Mutating a minibinder against an Actinomycetes adhesin

The target is an adhesin from Actinomycetes, possibly a single domain of it: MGWLTSATDGCQRAVRAVSAPAVIVSESPRNTDRTGPQAYGNPGSIAVTVRVAAGSRVEGKAAAADFRGTGRLGDVVFETAQGPIDLDAAASARLSVAAGDVTVGRLTGAAEISTAKGDIRITEAVRGAVVLRTQAGTISVGAAPGVSAVLNAGTAYGRVDNRLKNDGSAGLDIHATTQHGDIVAHSL

The starting design is a 67-residue minibinder: DDDDEVEIEITRQGPGRTTTLFLFLPEDEEVDAEIEFGNFEIRIRLRDGRLRIEINFDPDRRRRRRQ

Predicted complex (target, then binder):
Amino acid sequence: MGWLTSATDGCQRAVRAVSAPAVIVSESPRNTDRTGPQAYGNPGSIAVTVRVAAGSRVEGKAAAADFRGTGRLGDVVFETAQGPIDLDAAASARLSVAAGDVTVGRLTGAAEISTAKGDIRITEAVRGAVVLRTQAGTISVGAAPGVSAVLNAGTAYGRVDNRLKNDGSAGLDIHATTQHGDIVAHSL
Amino acid sequence: DDDDEVEIEITRQGPGRTTTLFLFLPEDEEVDAEIEFGNFEIRIRLRDGRLRIEINFDPDRRRRRRQ
């Protein structure tokens, strides 16, 4: 598959690759969009969409970016100053945000997730060491059905509500810390 | 079966219009590319099954030469 590059006024493109992605450019409609050459050639924001095989490892970085992962990712590393981050599923995650929420639907292995201002939610964690940190926000974690889990949690101004099942064989070890906010953990 | 693909979208926020770049990565090939679109710079690397994406914004890119 060869290169495909759309020309738009005011855009500069340079590609240096041994093998490079095919690029298709599309605009997102807005209900107040203006039609004209400058509307296409000088965007105020950019969305980069990539399709990869399920289980792919992903590393990403952007200064102020929403990160959305649909489907089953492998190891995910993402760093942004401003989120949110929203993943359907990941084998492992290392996520760093300064301001914004982090949501992971299903997490099957280890994680280290931090935000300074925002909530952290993991709907279903399965196994491994899961480290969650915020300074201002709530942390919510669900343990997968049948999973024995241990919670080590602390908050300076909030409460810890631990309803995890633990039968002594903890395959899921959750360490959760916030300064202002609650920590909620429960078994599904 | 349609569950063998994953979609990743990274949206670098800014005012006004959003332009979407769809990147289609070749199978079994290394990728190391730098895409400039307006004042945005997107660095894409695919090596050993690991995809790395960086998105940067430089409002003075047109006037500043690489030196």
């Amino acid at each position: 598959m060869g290169w495909l590059t759309s020309a738009t006024d005011g855009c500069q493109r340079a590609v240096r690759a041994v093998s490079a992605p095919a690029v298709i450019v599309s605009e997102s409609p807005r209900n107040t969009d203006r039609t004209g050459p400058q509307a296409y050639g000088n965007p105020g924001s950019i969305a980069v969409t990539v399709r990869v095989a399920a289980g792919s490892r992903v590393e990403g970085k952007a200064a102020a970016a929403d990160f959305r992962g649909t489907g089953r990712l492998g190891d995910v590393v993402f760093e942004t100053a401003q989120g949110p981050i929203d993943l359907d599923a990941a084998a492992s995650a290392r996520l760093s945000v300064a301001a914004g929420d982090v949501t992971v639907g299903r997490l099957t292995g280890a994680a280290e997730i931090s935000t300074a201002k925002g909530d952290i939610r993991i709907t279903e964690a399965v196994r491994g060491a899961v480290v969650l940190r915020t300074q201002a926000g709530t942390i919510s974690v669900g343990a997968a059905p049948g999973v024995s889990a241990v919670l080590n949690a602390g908050t300076a101004y909030g409460r810890v509500d631990n309803r995890l099942k633990n039968d002594g064989s903890a395959g899921l070890d959750i360490h959760a810390t916030t300064q202002h906010g609650d920590i909620v953990a429960h078994s599904l | 079966d349609d569950d063998d693909e994953v979609e990743i979208e990274i949206t670098r926020q800014g005012p006004g219009r959003t332009t979407t770049l769809f990147l289609f990565l070749p199978e079994d090939e290394e990728v190391d590319a730098e895409i400039e679109f307006g004042n945005f710079e997107i660095r894409i690397r695919l090596r050993d099954g690991r995809l790395r994406i960086e998105i940067n914004f430089d409002p003075d890119r047109r006037r500043r030469r690489r030196q």

The site centres on the target strand from Ser45 to Ala53 and the nearby stretches Ala22–Ser28, Arg57–Ala62 and Asp66–Thr70. The binder's strands pair with these through backbone hydrogen bonds. All structures and binding effects here are model predictions, and experiments might disagree. Each candidate is made from, and compared with, the best design so far, called the parent sequence.

Problem: Is the F37S and I55F candidate predicted to bind less well than the starting design?

Solution: Yes, far less well, with no reliable pose. Binder Phe37 rests on target Pro43 and Ile46, and binder Ile55 on target Val48. Serine may leave a gap, or phenylalanine may crowd its neighbours.

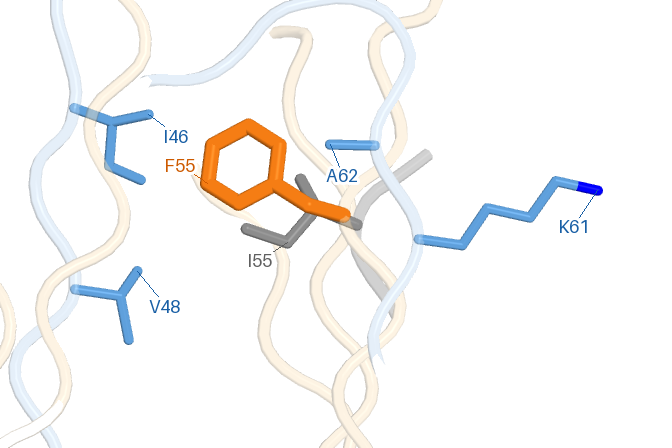
I55F near target Ile46, Val48 and Lys61, with the old side chain gray, the new one orange and target residues blue. Dashes in these pictures mark polar contacts in a single prediction; a bond that most other predictions lack is treated as absent in the text.

Problem: How would R12P with P15E change predicted engagement with the target?

Solution: It weakens. Binder position 12 loses its backbone hydrogen bond to target Ile46, consistent with proline's lack of an amide hydrogen. Position 15, in a loop, loses only a faint contact.

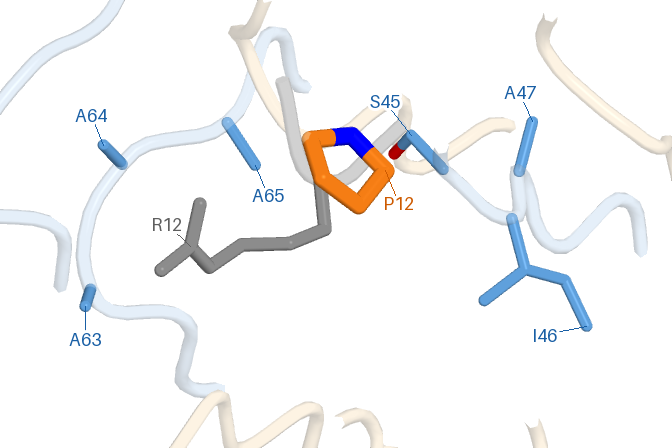
R12P near target Ile46 and Ala64.

Problem: What is the expected effect of I8Q with T18V on binding?

Solution: A large loss, leaving no dependable pose. Binder Ile8 lies against target Val58, Phe67 and Leu73, a greasy patch that probably suits glutamine poorly. Valine at 18 also lacks the hydroxyl that bonds to target Ser45, so either mutation could contribute.

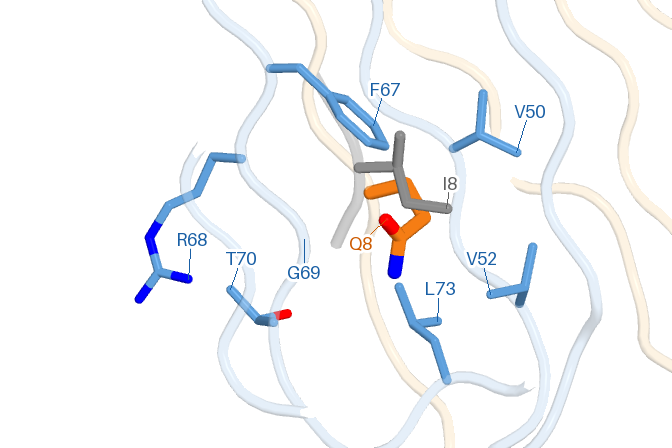
I8Q near target Val50, Phe67 and Leu73.

Problem: Is the F22R and E30D candidate predicted to bind less well than the parent sequence?

Solution: Yes, much less well, and in a different pose. Binder Phe22 pairs with target Ile24 and covers Thr49, whereas Arg22 only grazes target Leu4. Position 30 loses a faint touch on target Ser19. The rearrangement obscures the cause.

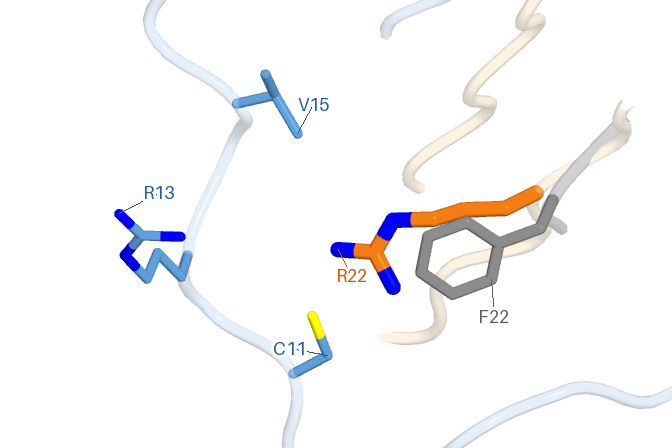
F22R near target Cys11, Arg13 and Val15, with the old binder overlaid on the new pose.

Problem: How would I55L change modelled engagement?

Solution: It strengthens, and I55L is carried forward. The binder's fifth strand keeps its backbone bond to target Lys61, while the side chain trades target Val48 for Ile46. Leucine branches farther from the backbone, which may fit this hydrophobic spot better.

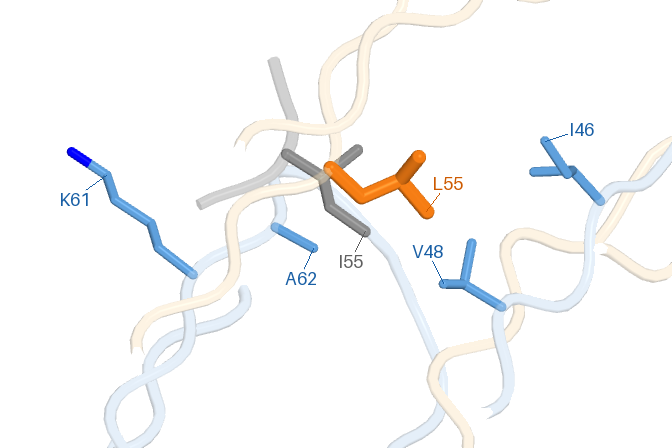
I55L near target Ile46, Val48 and Lys61.

Problem: What should we expect D4G with F24Q to do to binding?

Solution: About nothing, so the parent sequence stays. Binder Gly4 retains the backbone bond to target Ala54. Gln24 gives up phenylalanine's hold on target Ala22 and Ile24, but new contacts from binder residues 22 and 23 to target Arg51 may compensate.

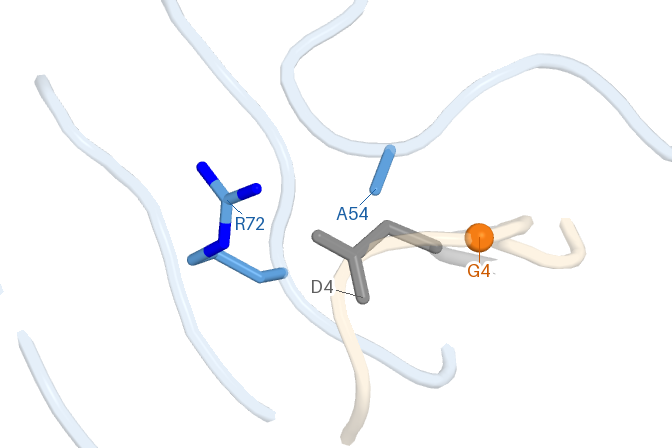
D4G near target Ala54 and Arg72.

Problem: Does the V6I and E41P candidate bind less well in the model?

Solution: Yes, by a wide margin. Binder Ile6 keeps valine's contacts, including target Val52 and Leu73, and position 41 has no lasting target contact either way. Proline might distort the binder's fourth strand, but this pair cannot establish that.

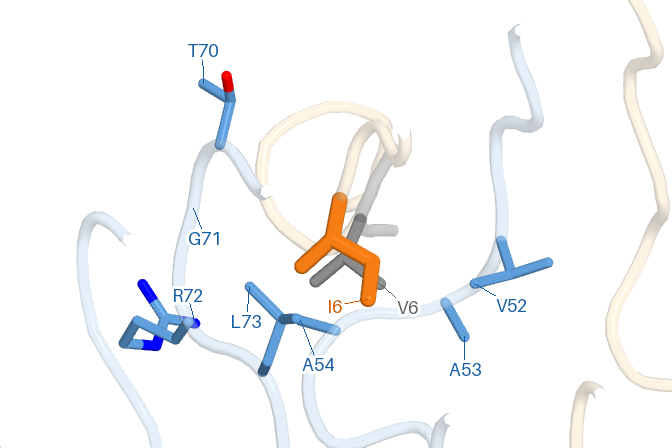
V6I near target Val52, Ala54 and Leu73.

Problem: How would I10K change predicted engagement?

Solution: It weakens sharply, and no convincing pose remains. Binder Ile10 pairs with target Val48 and nestles against Phe67 and Phe78. Burying a charged lysine beside these rings is probably too costly.

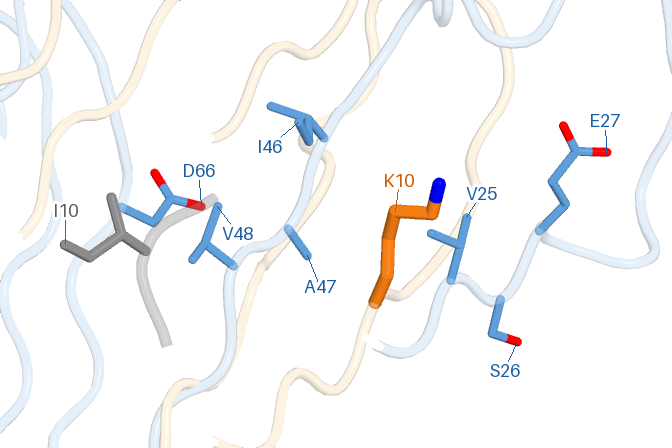
I10K near target Ile46, Val48 and Asp66, with the candidate overlaid on the earlier pose.

Problem: What is the expected effect of G14S with D32M?

Solution: Diminished binding, in another pose. The backbone bonds from binder Gly14 to target Ser45 and from binder Asp32 to target Ser19 both disappear. The loop may need glycine's flexibility, though neither mutation is tested alone.

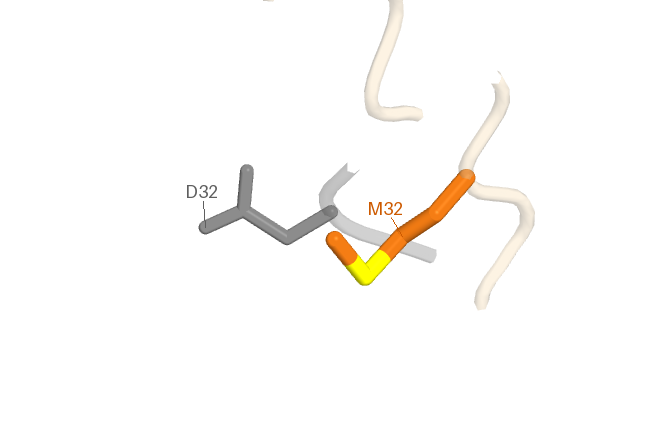
D32M, with the old binder overlaid on the new pose and no target residue near enough to draw.

Problem: Is the D4N candidate predicted to bind less well than the parent sequence?

Solution: Yes, less well. Binder position 4 keeps its backbone bond to target Ala54, and contacts elsewhere are both gained and lost. Charge alone is a doubtful explanation, since the candidate with uncharged glycine here held level.

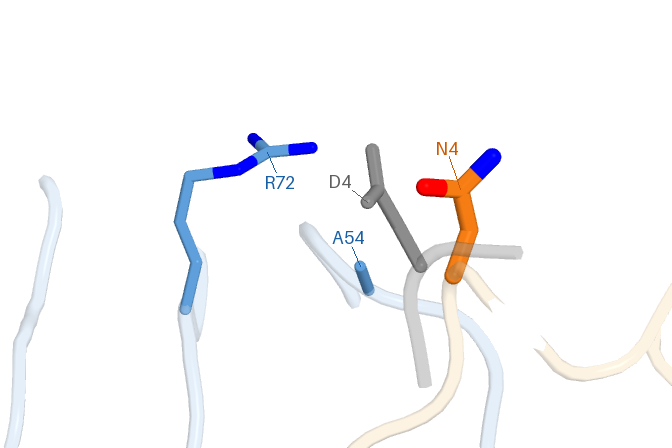
D4N near target Ala54 and Arg72.

Problem: How would R12L with R65E change computed engagement?

Solution: It weakens greatly. Binder Leu12 actually adds contacts with target Ser45 and Ile46, while position 65 stays out of steady contact. The binder's second strand loses backbone bonds to target Ser26 and Ser28, but which mutation causes this is unclear.

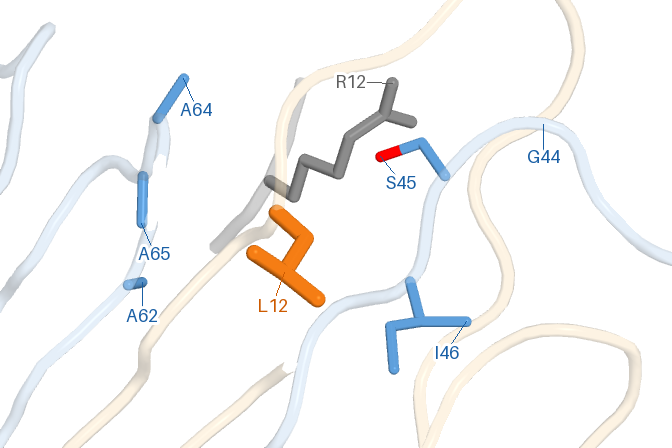
R12L near target Ser45, Ile46 and Ala64.

Problem: What effect on binding is expected from T11L?

Solution: A loss. Binder Leu11 touches target Ala47 and pairs with Asp66 just as threonine does, so local contacts do not explain it. Threonine's greater preference for strands may matter.

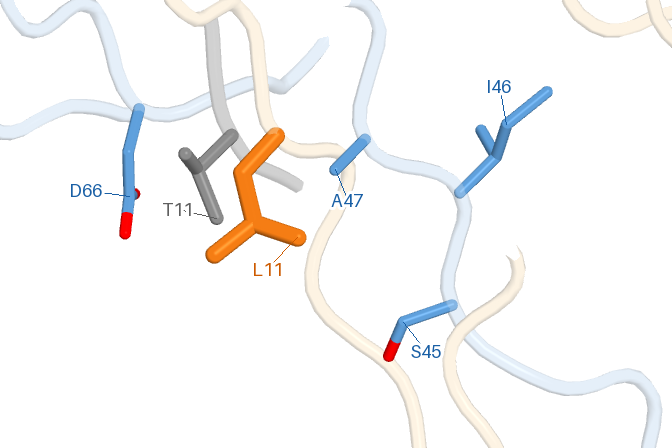
T11L near target Ala47 and Asp66.

Problem: Is the E36N candidate predicted to bind less well?

Solution: Yes, far less well. Binder Glu36 only brushes target Arg13, and asparagine brushes Gln12 and Arg13. Lost charge attraction or a less stable third strand could contribute, but such faint contacts do not account for the drop.

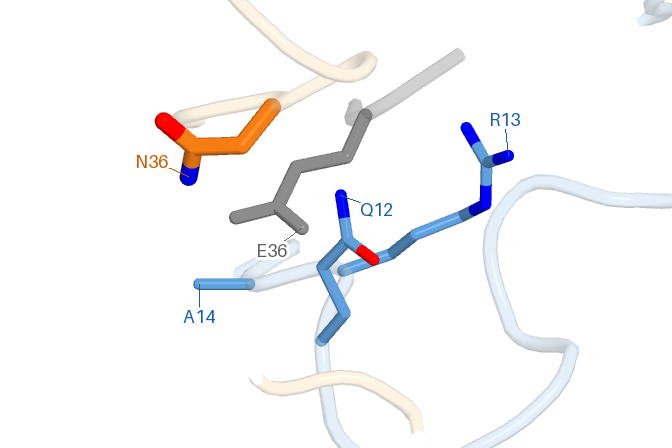
E36N near target Gln12 and Arg13.

Problem: How would F24T change modelled engagement?

Solution: It weakens. Binder Phe24 pairs with target Ala22 and covers Ala22 and Ile24, while threonine makes no lasting contact. A short side chain may serve poorly here, although the glutamine candidate suggests that a ring is not essential.

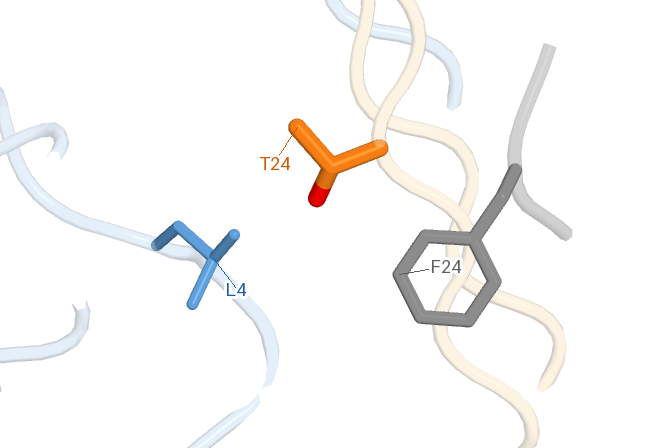
F24T near target Leu4, with the old binder overlaid on the new pose.

Problem: What is the expected effect of F22N with L46H?

Solution: Enhanced binding, and both mutations are carried forward. Binder Asn22 keeps the pairing with target Ile24 and swaps packing on Thr49 for a hydrogen bond to Ser26, whose hydroxyl suits a small amide. Binder His46 just reaches target Val52. Binder residues 23 and 25 gain backbone bonds to target Arg51, but these also appeared with D4N, so they cannot be the whole explanation.

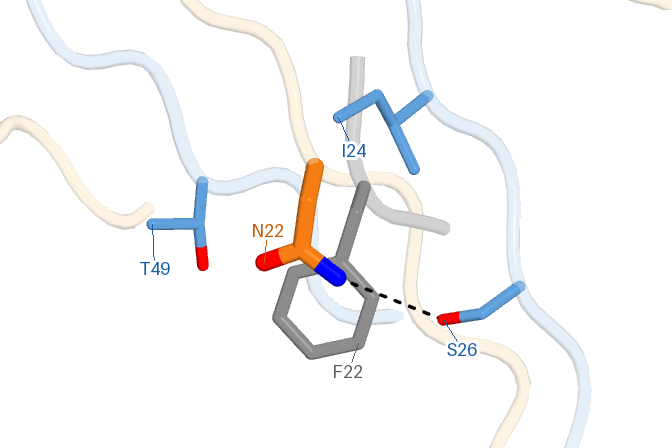
F22N near target Ile24, Ser26 and Thr49.

Problem: Is the T19R and L25F candidate predicted to bind less well than the parent sequence?

Solution: No, it is predicted to bind better, and both mutations are kept. Binder Arg19 retains backbone bonds to target Ser45 and Ala47 and leans on Ile46 instead of Glu27. Binder Phe25 adds target Trp3 to its contacts with Val50 and Val52, plausibly enlarging a hydrophobic cluster. The second strand also leaves target Ile24 and Ser26 and now pairs with Thr8. Neither mutation can take sole credit.

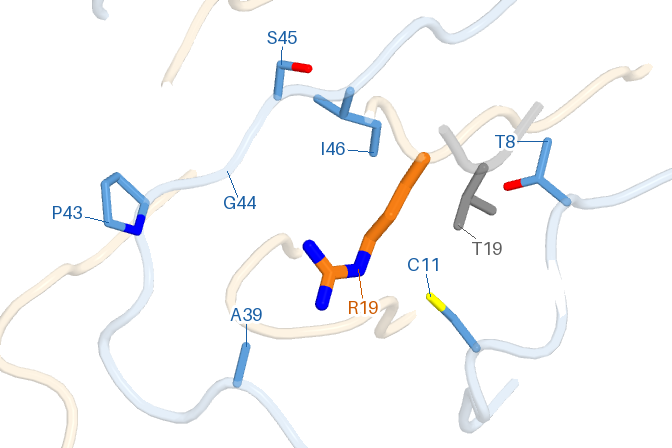
T19R near target Thr8, Ser45 and Ile46.

Problem: How would R12Y change predicted engagement?

Solution: It weakens, and the pose shifts. Binder Arg12 pairs with target Ile46 and touches Ala64, whereas tyrosine only skims Pro43 and Ser45. The binder's first strand loses its bonds to target Val52 and Ala54 and forms others with Thr49 and Arg51, suggesting that the ring upsets its alignment.

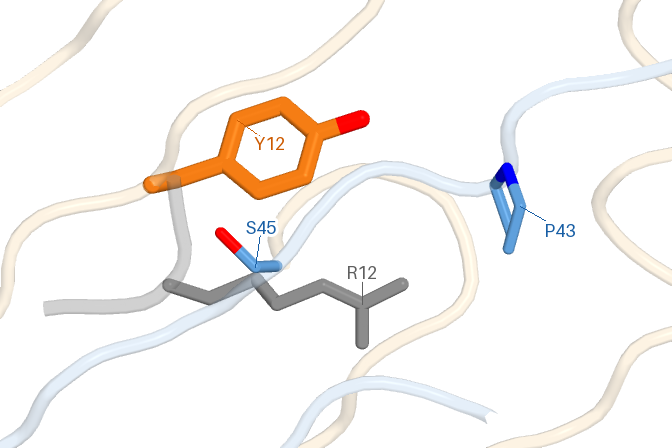
R12Y near target Pro43 and Ser45, with the old binder overlaid on the new pose.

The best design overall carries T19R, F22N, L25F, L46H and I55L, and is predicted to bind far better than the start, with a confidently modelled interface: DDDDEVEIEITRQGPGRTRTLNLFFPEDEEVDAEIEFGNFEIRIRHRDGRLRIELNFDPDRRRRRRQ

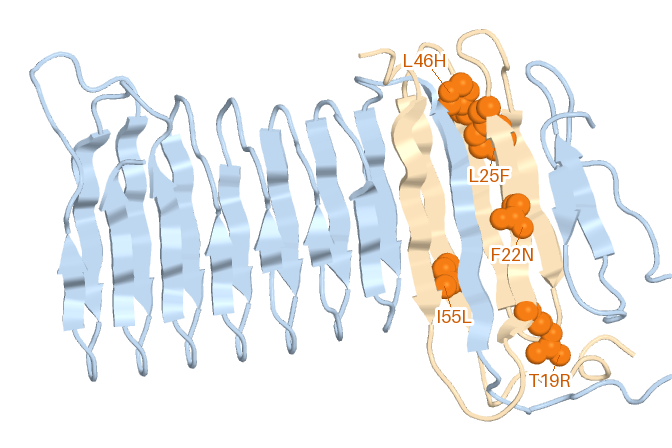
The final complex, with the target pale blue, the binder pale orange and side chains that differ from the start as orange spheres.

The predictions favor a binder whose first two strands pair along target Ile46–Val52, with the fifth strand running beside target Arg57–Lys61. On the first strand they favor hydrophobic Val6, Ile8 and Ile10, facing target Val52, Leu73, Phe67 and Phe78, followed by Thr11 and Arg12. Leucine at binder position 55, against target Ile46, is the only gain traced to a single mutation.

On the binder's second strand, the favored set is Arg19 over target Ile46, a small polar Asn22 that finally bonds to target Ser6, and aromatic Phe25 against target Trp3, Val50 and Val52. Each arrived with a partner mutation, so its own share is uncertain.

The predictions disfavor lysine at binder position 10, tyrosine at 12 and threonine at 24. With less certainty, they also disfavor a polar residue at 8 and proline within strands. Binder Asp4 and Glu36 are best retained, since even a change to asparagine lowers predicted binding.